# Side-chain changes in a minibinder against a disaggregatase-related repeat

The surface covered on this target, a disaggregatase-related repeat from Longilinea arvoryzae, offers two strand edges for backbone pairing, bordered by aliphatic, aromatic and charged side chains. A 67-residue minibinder lays a strand along each. All structures and binding effects here are computed from models, not measured.

Target sequence: MIDIRPDFNGEMRGLLRFDLSAIPAGATILSAHLYLTPTDANNGQVNMIYRLTSNWYEETATWNEPWGVPGGDYDPASLYGDFDAGSTGCVTRVDVTNLITGWVDGTYANYGLLITAAGPRSFARYISKDDPAHPDLAPRLDVVYIP

Starting binder: MNYIIFKFKGYPPFVYDLDGDFEESLKKLEKKMKELGLSSEDLEFVRITVENVVIISIKDNKPILIK

Structure prediction before any mutation:
Amino acid sequence: MIDIRPDFNGEMRGLLRFDLSAIPAGATILSAHLYLTPTDANNGQVNMIYRLTSNWYEETATWNEPWGVPGGDYDPASLYGDFDAGSTGCVTRVDVTNLITGWVDGTYANYGLLITAAGPRSFARYISKDDPAHPDLAPRLDVVYIP
Amino acid sequence: MNYIIFKFKGYPPFVYDLDGDFEESLKKLEKKMKELGLSSEDLEFVRITVENVVIISIKDNKPILIK
């Protein structure tokens, strides 16, 4: 599960990265959408997506490592979407076209994205690839492009 | 499972597997294009679906000072 929790008893954030190597350099990105499925979220709870600016690894990343600033190195001016977590069990679609464009055109290194809680009550939990009951509801990214 | 979809004008989408055999999928596409007389100019768009996500949660485990 991917847990997003505000800072009132230990903040939680999500780190996501997709392999975009199959998209050719110079492609024009027409649209890109991230699909997430909440398992424990209040309707109207808002999460935010930022671009990460430092590399990390699944096995070693923590709140403190490898970041220059604990909680993840991100560009706070790089808000690529605020989105309603939606309803438990319902797929939520997030437009990430500008984020994917910046990675594919080489403007930014692809270190993935950070999901944060927007406010003190913005709790959400999303299905991960490790959920054996719902493998088809794991996070996915659809990118439409012209080579 | 990761997919790549090629949409040519006048045809239904062609769907190929991205996992492990991407070069073989491109060869199959090239063969299909020759059979149908298609070129890159007929291509309207490509769609990729990526499901292999590196994803984790990180937590601020603030220490509790006890006196």

Binder strand 3 pairs with target Leu141 to Tyr145, and strand 4 with target Arg13 to Arg17. Each step changes the incumbent, the best binder so far, and changes carry forward only when the variant replaces it.

## Step 1: Val46Ala

Under Val46Ala, interaction with the target is predicted to be essentially unaffected. On strand 3, alanine loses contact with target Pro147 but keeps the packing and backbone hydrogen bond with Tyr145, which may suffice.

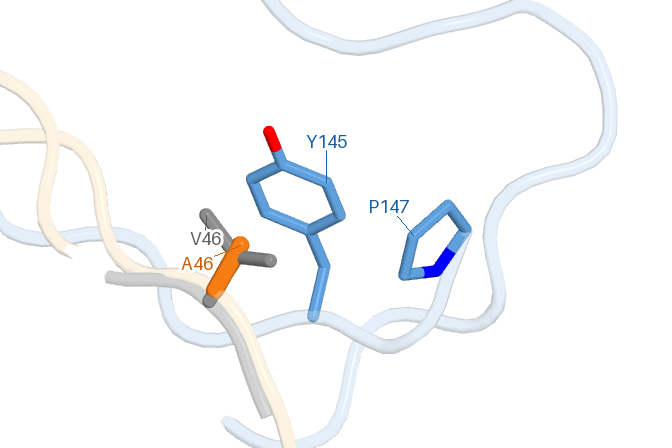
Val46Ala beside target Tyr145 and Pro147, with the old side chain gray, the new one orange and target residues blue. In every panel, a dashed line is a polar contact in that particular model; only those that persist from model to model count as bonds in the text.

## Step 2: Ile48Val and Ile58Glu

In summary, Ile48Val with Ile58Glu is a neutral change in predicted binding. The pose shifts: the backbone partner of binder position 48 moves from target Val143 to Leu141, and that of position 58 from target Arg13 to Glu11. The tie therefore does not show that glutamate suits isoleucine's original site.

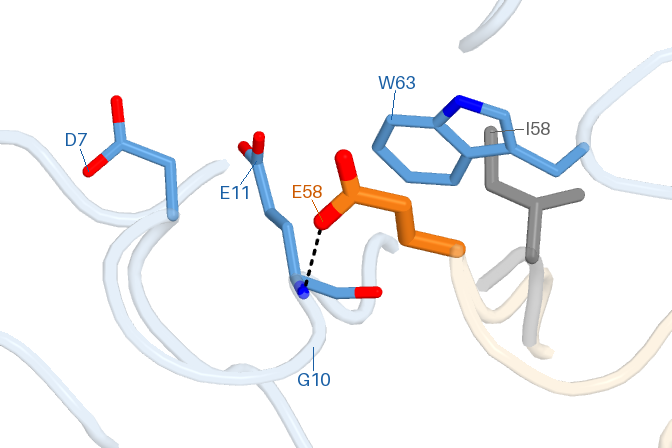
Ile58Glu near target Gly10, Glu11 and Trp63, with the old binder laid onto the new pose.

## Step 3: Phe22Val

At a glance, Phe22Val seems binding-neutral in the model. The phenylalanine, on helix 1, only grazes target Ala22, so there is probably little to lose when valine falls short of it.

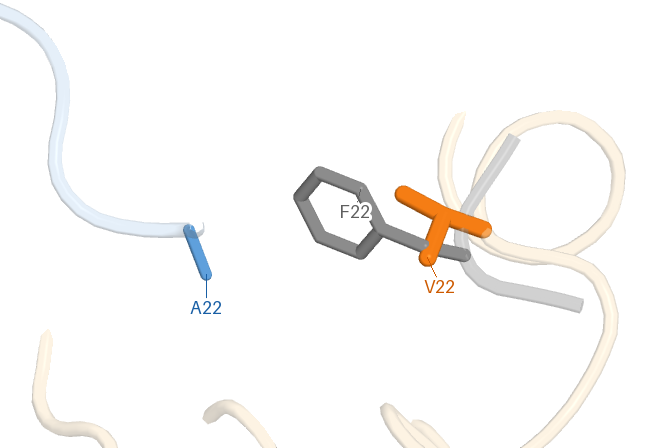
Phe22Val beside target Ala22.

## Step 4: Val54Tyr

Predicted binding strength for Val54Tyr is higher than for the incumbent. This strand 4 position keeps its backbone bond to target Arg17 and its contacts with Trp56 and Glu58, and now also rests against Arg17 and Tyr57. The broad ring plausibly covers surface that valine cannot reach. The change carries forward.

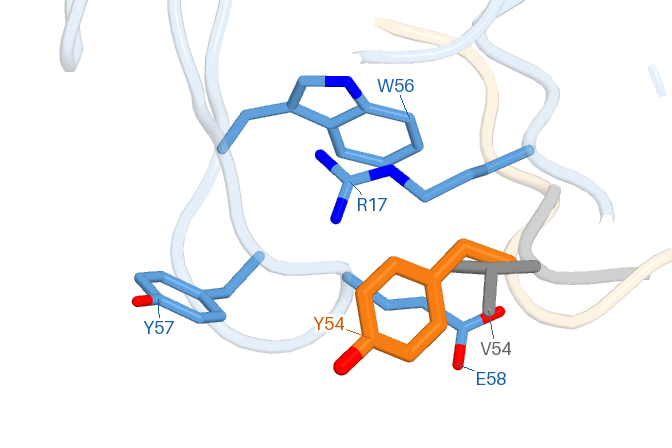
Val54Tyr among target Arg17, Trp56, Tyr57 and Glu58.

## Step 5: Val53Ile and Ile58Gly

The Val53Ile, Ile58Gly variant is predicted to bind the target far worse. No reliable pose emerges. In the incumbent, Val53 lies against target Phe18 and Asp19, while binder Ile58 nestles among target Arg13, Leu15, Thr62, Trp63 and Gly71. Glycine would empty that site and loosen strand 4, though neither change is tested alone.

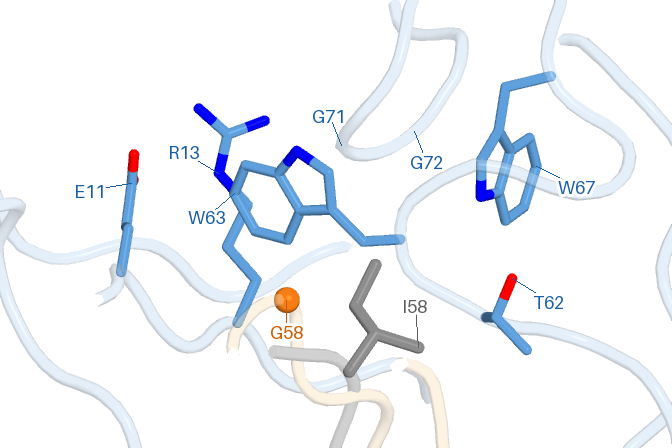
Ile58Gly laid onto the earlier pose, near target Arg13, Thr62 and Trp63.

## Step 6: Asn52Met and Ile56Gln

With Asn52Met and Ile56Gln, we would expect weaker binding than the incumbent's. Methionine, in the loop between the strands, keeps target Phe18 and adds Lys129 and Pro139. Glutamine on strand 4 trades packing against target Trp56, Glu58 and Ala61 for a hydrogen bond to the Glu58 backbone, perhaps a poor exchange for nonpolar burial.

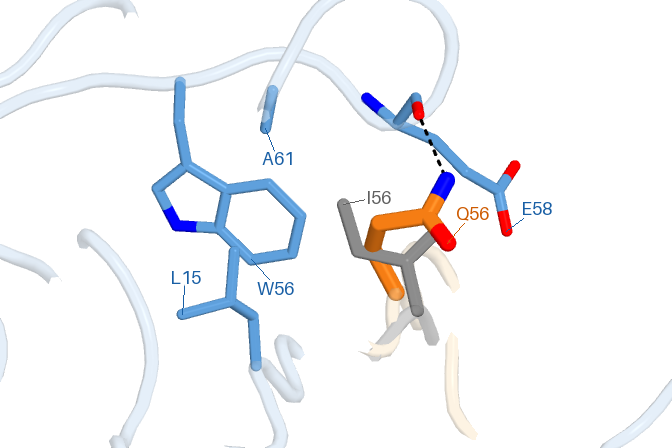
Ile56Gln beside target Leu15, Trp56, Glu58 and Ala61.

## Step 7: Phe45Val and Ile58Phe

Under Phe45Val and Ile58Phe, the computed interaction is strongly disfavoured. The binder's placement becomes uncertain. Valine may cover target Val144 less well than binder Phe45 does, or a rigid ring at binder position 58 may crowd the site beside target Trp63.

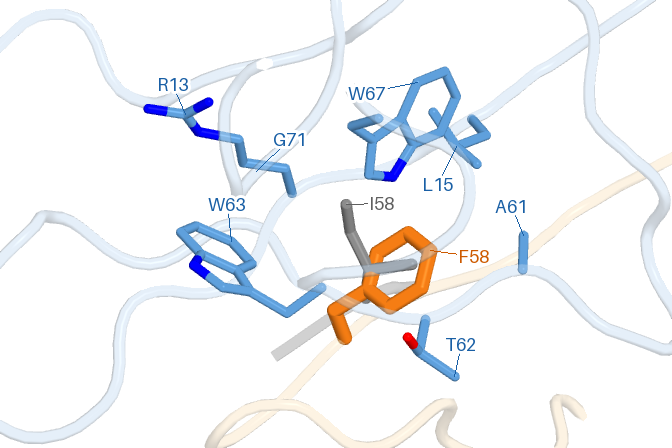
Ile58Phe near target Arg13, Leu15 and Trp63.

## Step 8: Arg47Trp and Lys59Pro

Arg47Trp with Lys59Pro amounts to a large predicted setback. The model finds no dependable arrangement. In the incumbent, Arg47 touches target Val144, and binder Lys59 touches target Met12 near the like-charged Arg5. Proline removes that repulsion but probably distorts strand 4; the bulky tryptophan may also contribute.

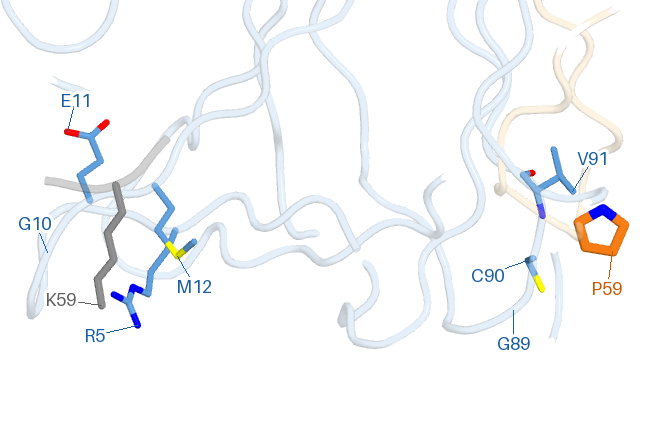
Lys59Pro laid onto the earlier pose, near target Arg5, Glu11 and Met12.

## Step 9: Val50Gly and Val53Ile

On a quick reading, Val50Gly with Val53Ile seems to hurt predicted binding badly. The new contacts cannot be trusted. The incumbent's Val50, on strand 3, sits against target Phe18 and Leu141, so glycine could cost both packing and strand rigidity. The isoleucine's share is unresolved.

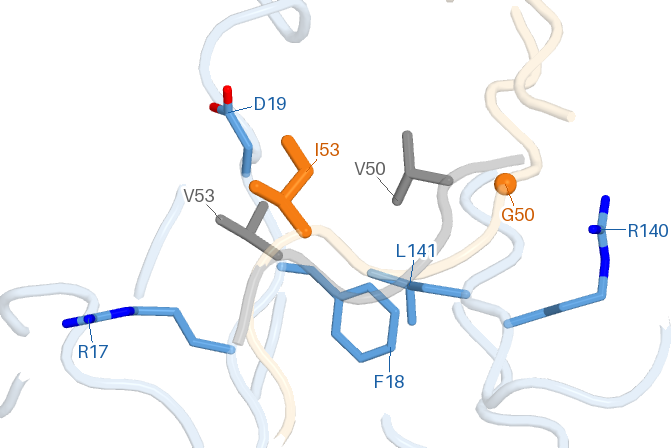
Val50Gly and Val53Ile near target Arg17, Phe18 and Leu141.

## Step 10: Ile48Tyr and Val50Gly

Modelled binding strength for Ile48Tyr with Val50Gly is far lower than for the incumbent. Again the pose is unsettled. Besides the loss of the valine, tyrosine may be too large for the place binder Ile48 occupies against target Ile23 and Val143.

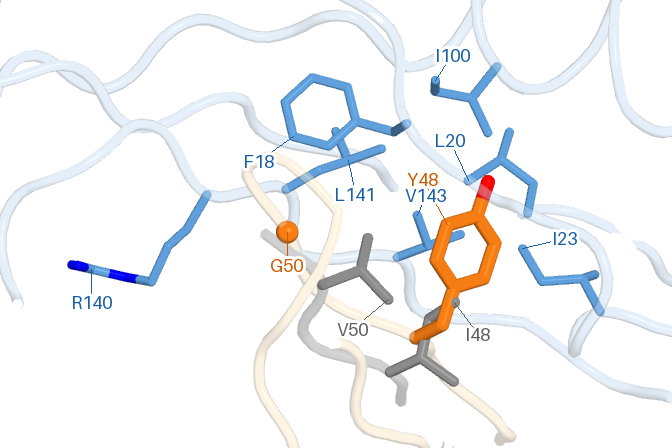
Ile48Tyr and Val50Gly laid onto the earlier pose, near target Phe18, Ile23, Leu141 and Val143.

## Step 11: Val53Ile and Ile66Ala

The Val53Ile, Ile66Ala variant is predicted to bind the target better. Binder Ile53 retains valine's contacts and adds packing against target Arg17, while binder loop position 66 makes no lasting contact before or after. The extra methylene is the likelier cause, and the losses in steps 5 and 9 now point toward the glycines. Both changes carry forward.

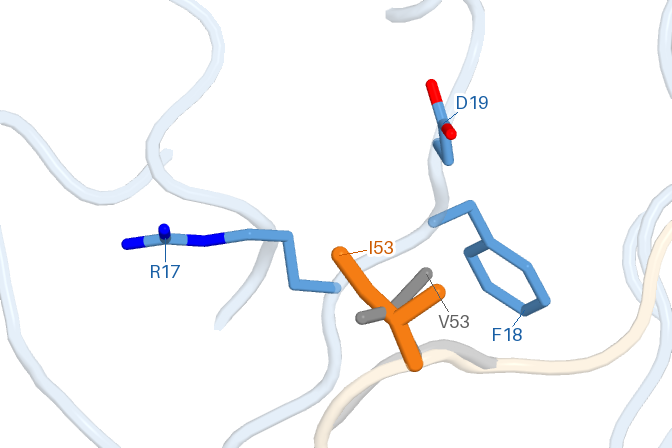
Val53Ile beside target Arg17, Phe18 and Asp19.

## Step 12: Val50Gly and Leu65Lys

With Val50Gly and Leu65Lys, we would expect much weaker binding than the incumbent's. Glycine keeps the backbone bond to target Leu141 but loses packing there and on Phe18, and other contacts rearrange. The loop lysine merely brushes target Asn9. Val50Gly has now fared badly with three different partners, suggesting that the valine side chain matters.

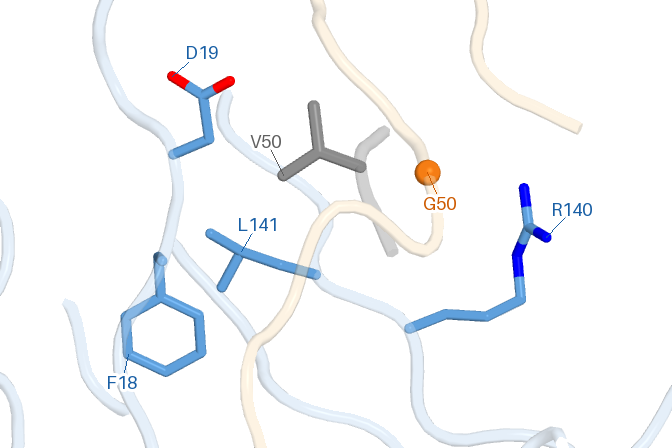
Val50Gly beside target Phe18 and Leu141.

## Step 13: Asp60Pro

Under Asp60Pro, interaction is predicted to be strongly disfavoured. No convincing pose remains. Binder Asp60, in a loop, touches target Trp63 and pairs with the backbone of target Glu11. Proline, with its restricted backbone and no amide hydrogen, probably cannot sustain that arrangement.

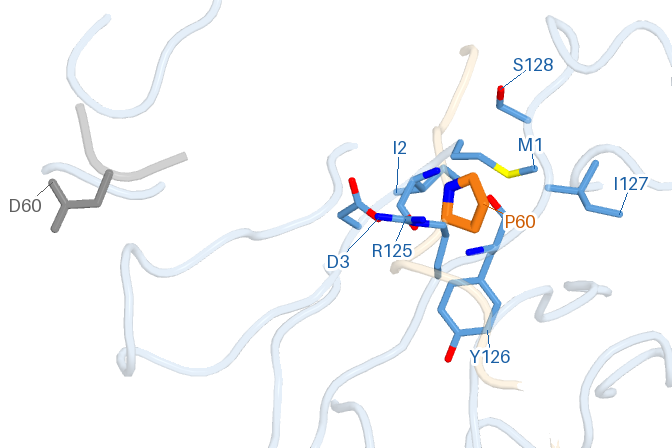
Asp60Pro laid onto the earlier pose, with target Met1, Ile2, Asp3 and Tyr126.

## Step 14: Glu44Phe and Ile55Gly

The computed verdict on Glu44Phe with Ile55Gly is a neutral change. Either residue at strand 3 position 44 only skims target Ile146. Glycine on strand 4 gives up packing against target Ile2, Leu16, Ser128, Lys129 and Pro139, keeping its backbone bond to Glu58. New contacts from binder Asn52 to target Lys129 and Pro139 may compensate, but the tie is not fully explained.

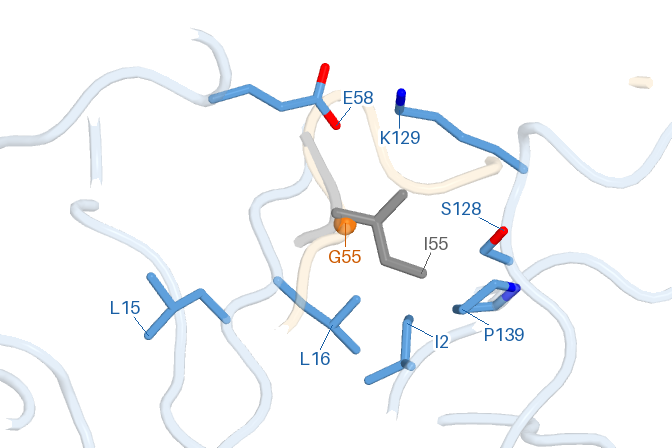
Ile55Gly among target Ile2, Leu16, Lys129 and Pro139.

## Step 15: Ile48Arg and Asp60Glu

In brief, Ile48Arg with Asp60Glu seems to hurt modelled binding severely. The binder cannot be placed with confidence. Arginine would bring charge to the nonpolar patch at target Ile23 and Val143, a likelier problem than the longer acid near target Trp63.

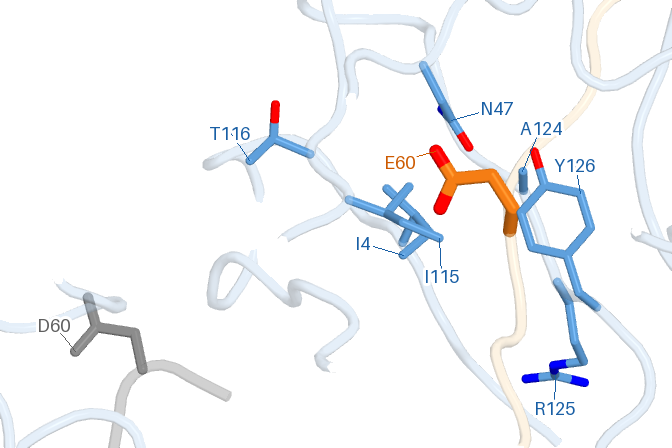
Asp60Glu laid onto the earlier pose, with target Ile4, Arg125 and Tyr126.

## Step 16: Phe22Leu and Asn52Pro

Computed binding strength for Phe22Leu with Asn52Pro is higher than for the incumbent. Leucine preserves the helix's contact with target Ala22. Proline keeps target Phe18 and exchanges Leu16 for Pro139, while binder Val50 loses target Phe18. The contacts show no obvious gain, but proline may stiffen the turn between the strands. Both changes carry forward.

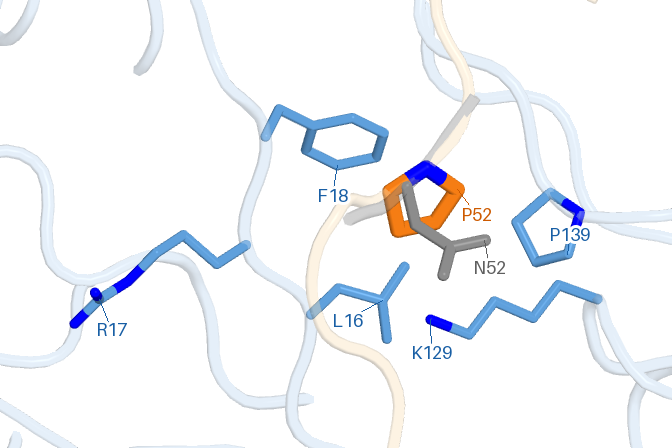
Asn52Pro beside target Leu16, Phe18 and Pro139.

## Step 17: Val46Phe and Val50Leu

For Val46Phe with Val50Leu, we would expect binding weaker than the incumbent's. Phenylalanine meets the same target residues as valine, Tyr145 and Pro147. Leucine keeps the backbone bond to target Leu141 but no longer packs against it, suggesting that valine's compact, β-branched shape fits binder position 50 better.

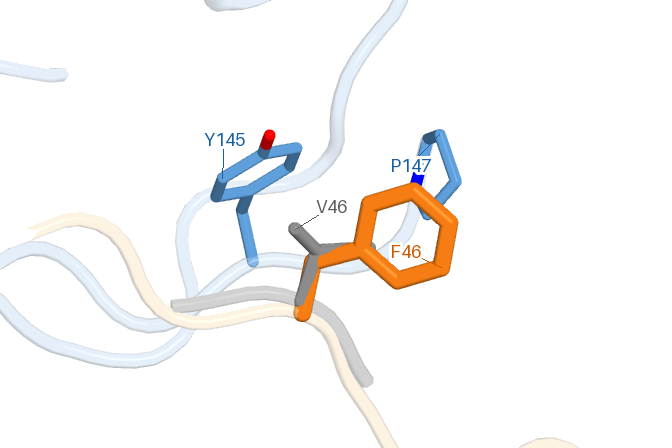
Val46Phe beside target Tyr145 and Pro147.

## Step 18: Glu51Val and Ser57Met

The Glu51Val, Ser57Met variant is predicted to bind about as well as the incumbent. The loop valine gains contact with target Arg140. Methionine on strand 4 replaces serine's hydrogen bond to the target Asp3 backbone with packing against Ile2, Asp3 and Met12, and the gains and loss may cancel.

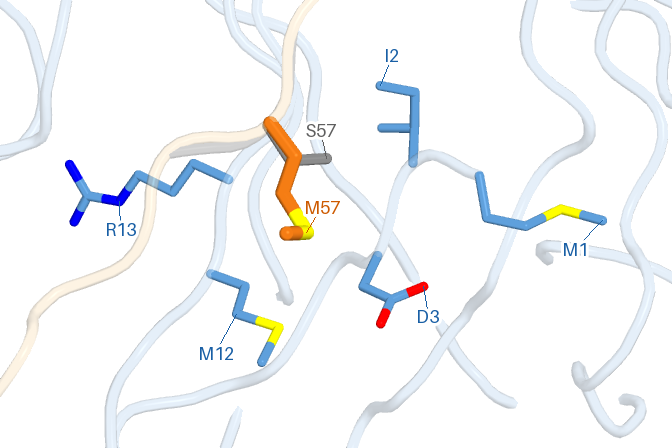
Ser57Met beside target Ile2, Asp3 and Met12.

## The resulting design

The best design is the incumbent from step 16, carrying Phe22Leu, Asn52Pro, Val53Ile, Val54Tyr and Ile66Ala. It is predicted to bind far better than the starting binder, through a confidently modelled interface.

Final binder: MNYIIFKFKGYPPFVYDLDGDLEESLKKLEKKMKELGLSSEDLEFVRITVEPIYIISIKDNKPILAK

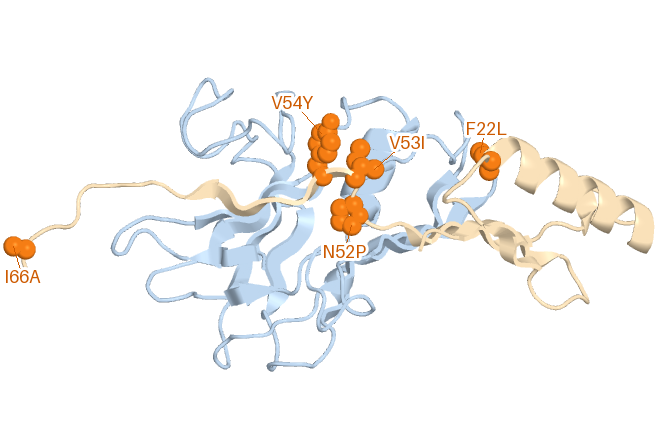
The final complex, with the target pale blue, the binder pale orange and side chains that differ from the start as orange spheres.

## What this target wants from a binder

The predictions favour two strands that pair with the target's backbone and hold fitted, largely nonpolar side chains against it. On strand 3, Ile48 covers target Ile23 and Val143, and binder Val50 covers target Leu141. On strand 4, Ile56 and Ile58 cover the patch around target Leu15, Trp56 and Trp63. The clearest gain is tyrosine at binder position 54, reaching target Arg17 and Tyr57. Isoleucine at binder position 53 and proline at 52 also appear favourable, though each arrives with a second change.

Binder positions 22, 44, 46, 51, 55 and 57 each tolerate at least one substitution. The predictions argue against proline at binder position 60 and glycine at 50. Less certainly, because the changes come in pairs, they also discourage tyrosine or arginine at 48, leucine at 50, glutamine at 56, glycine or phenylalanine at 58, and proline at 59.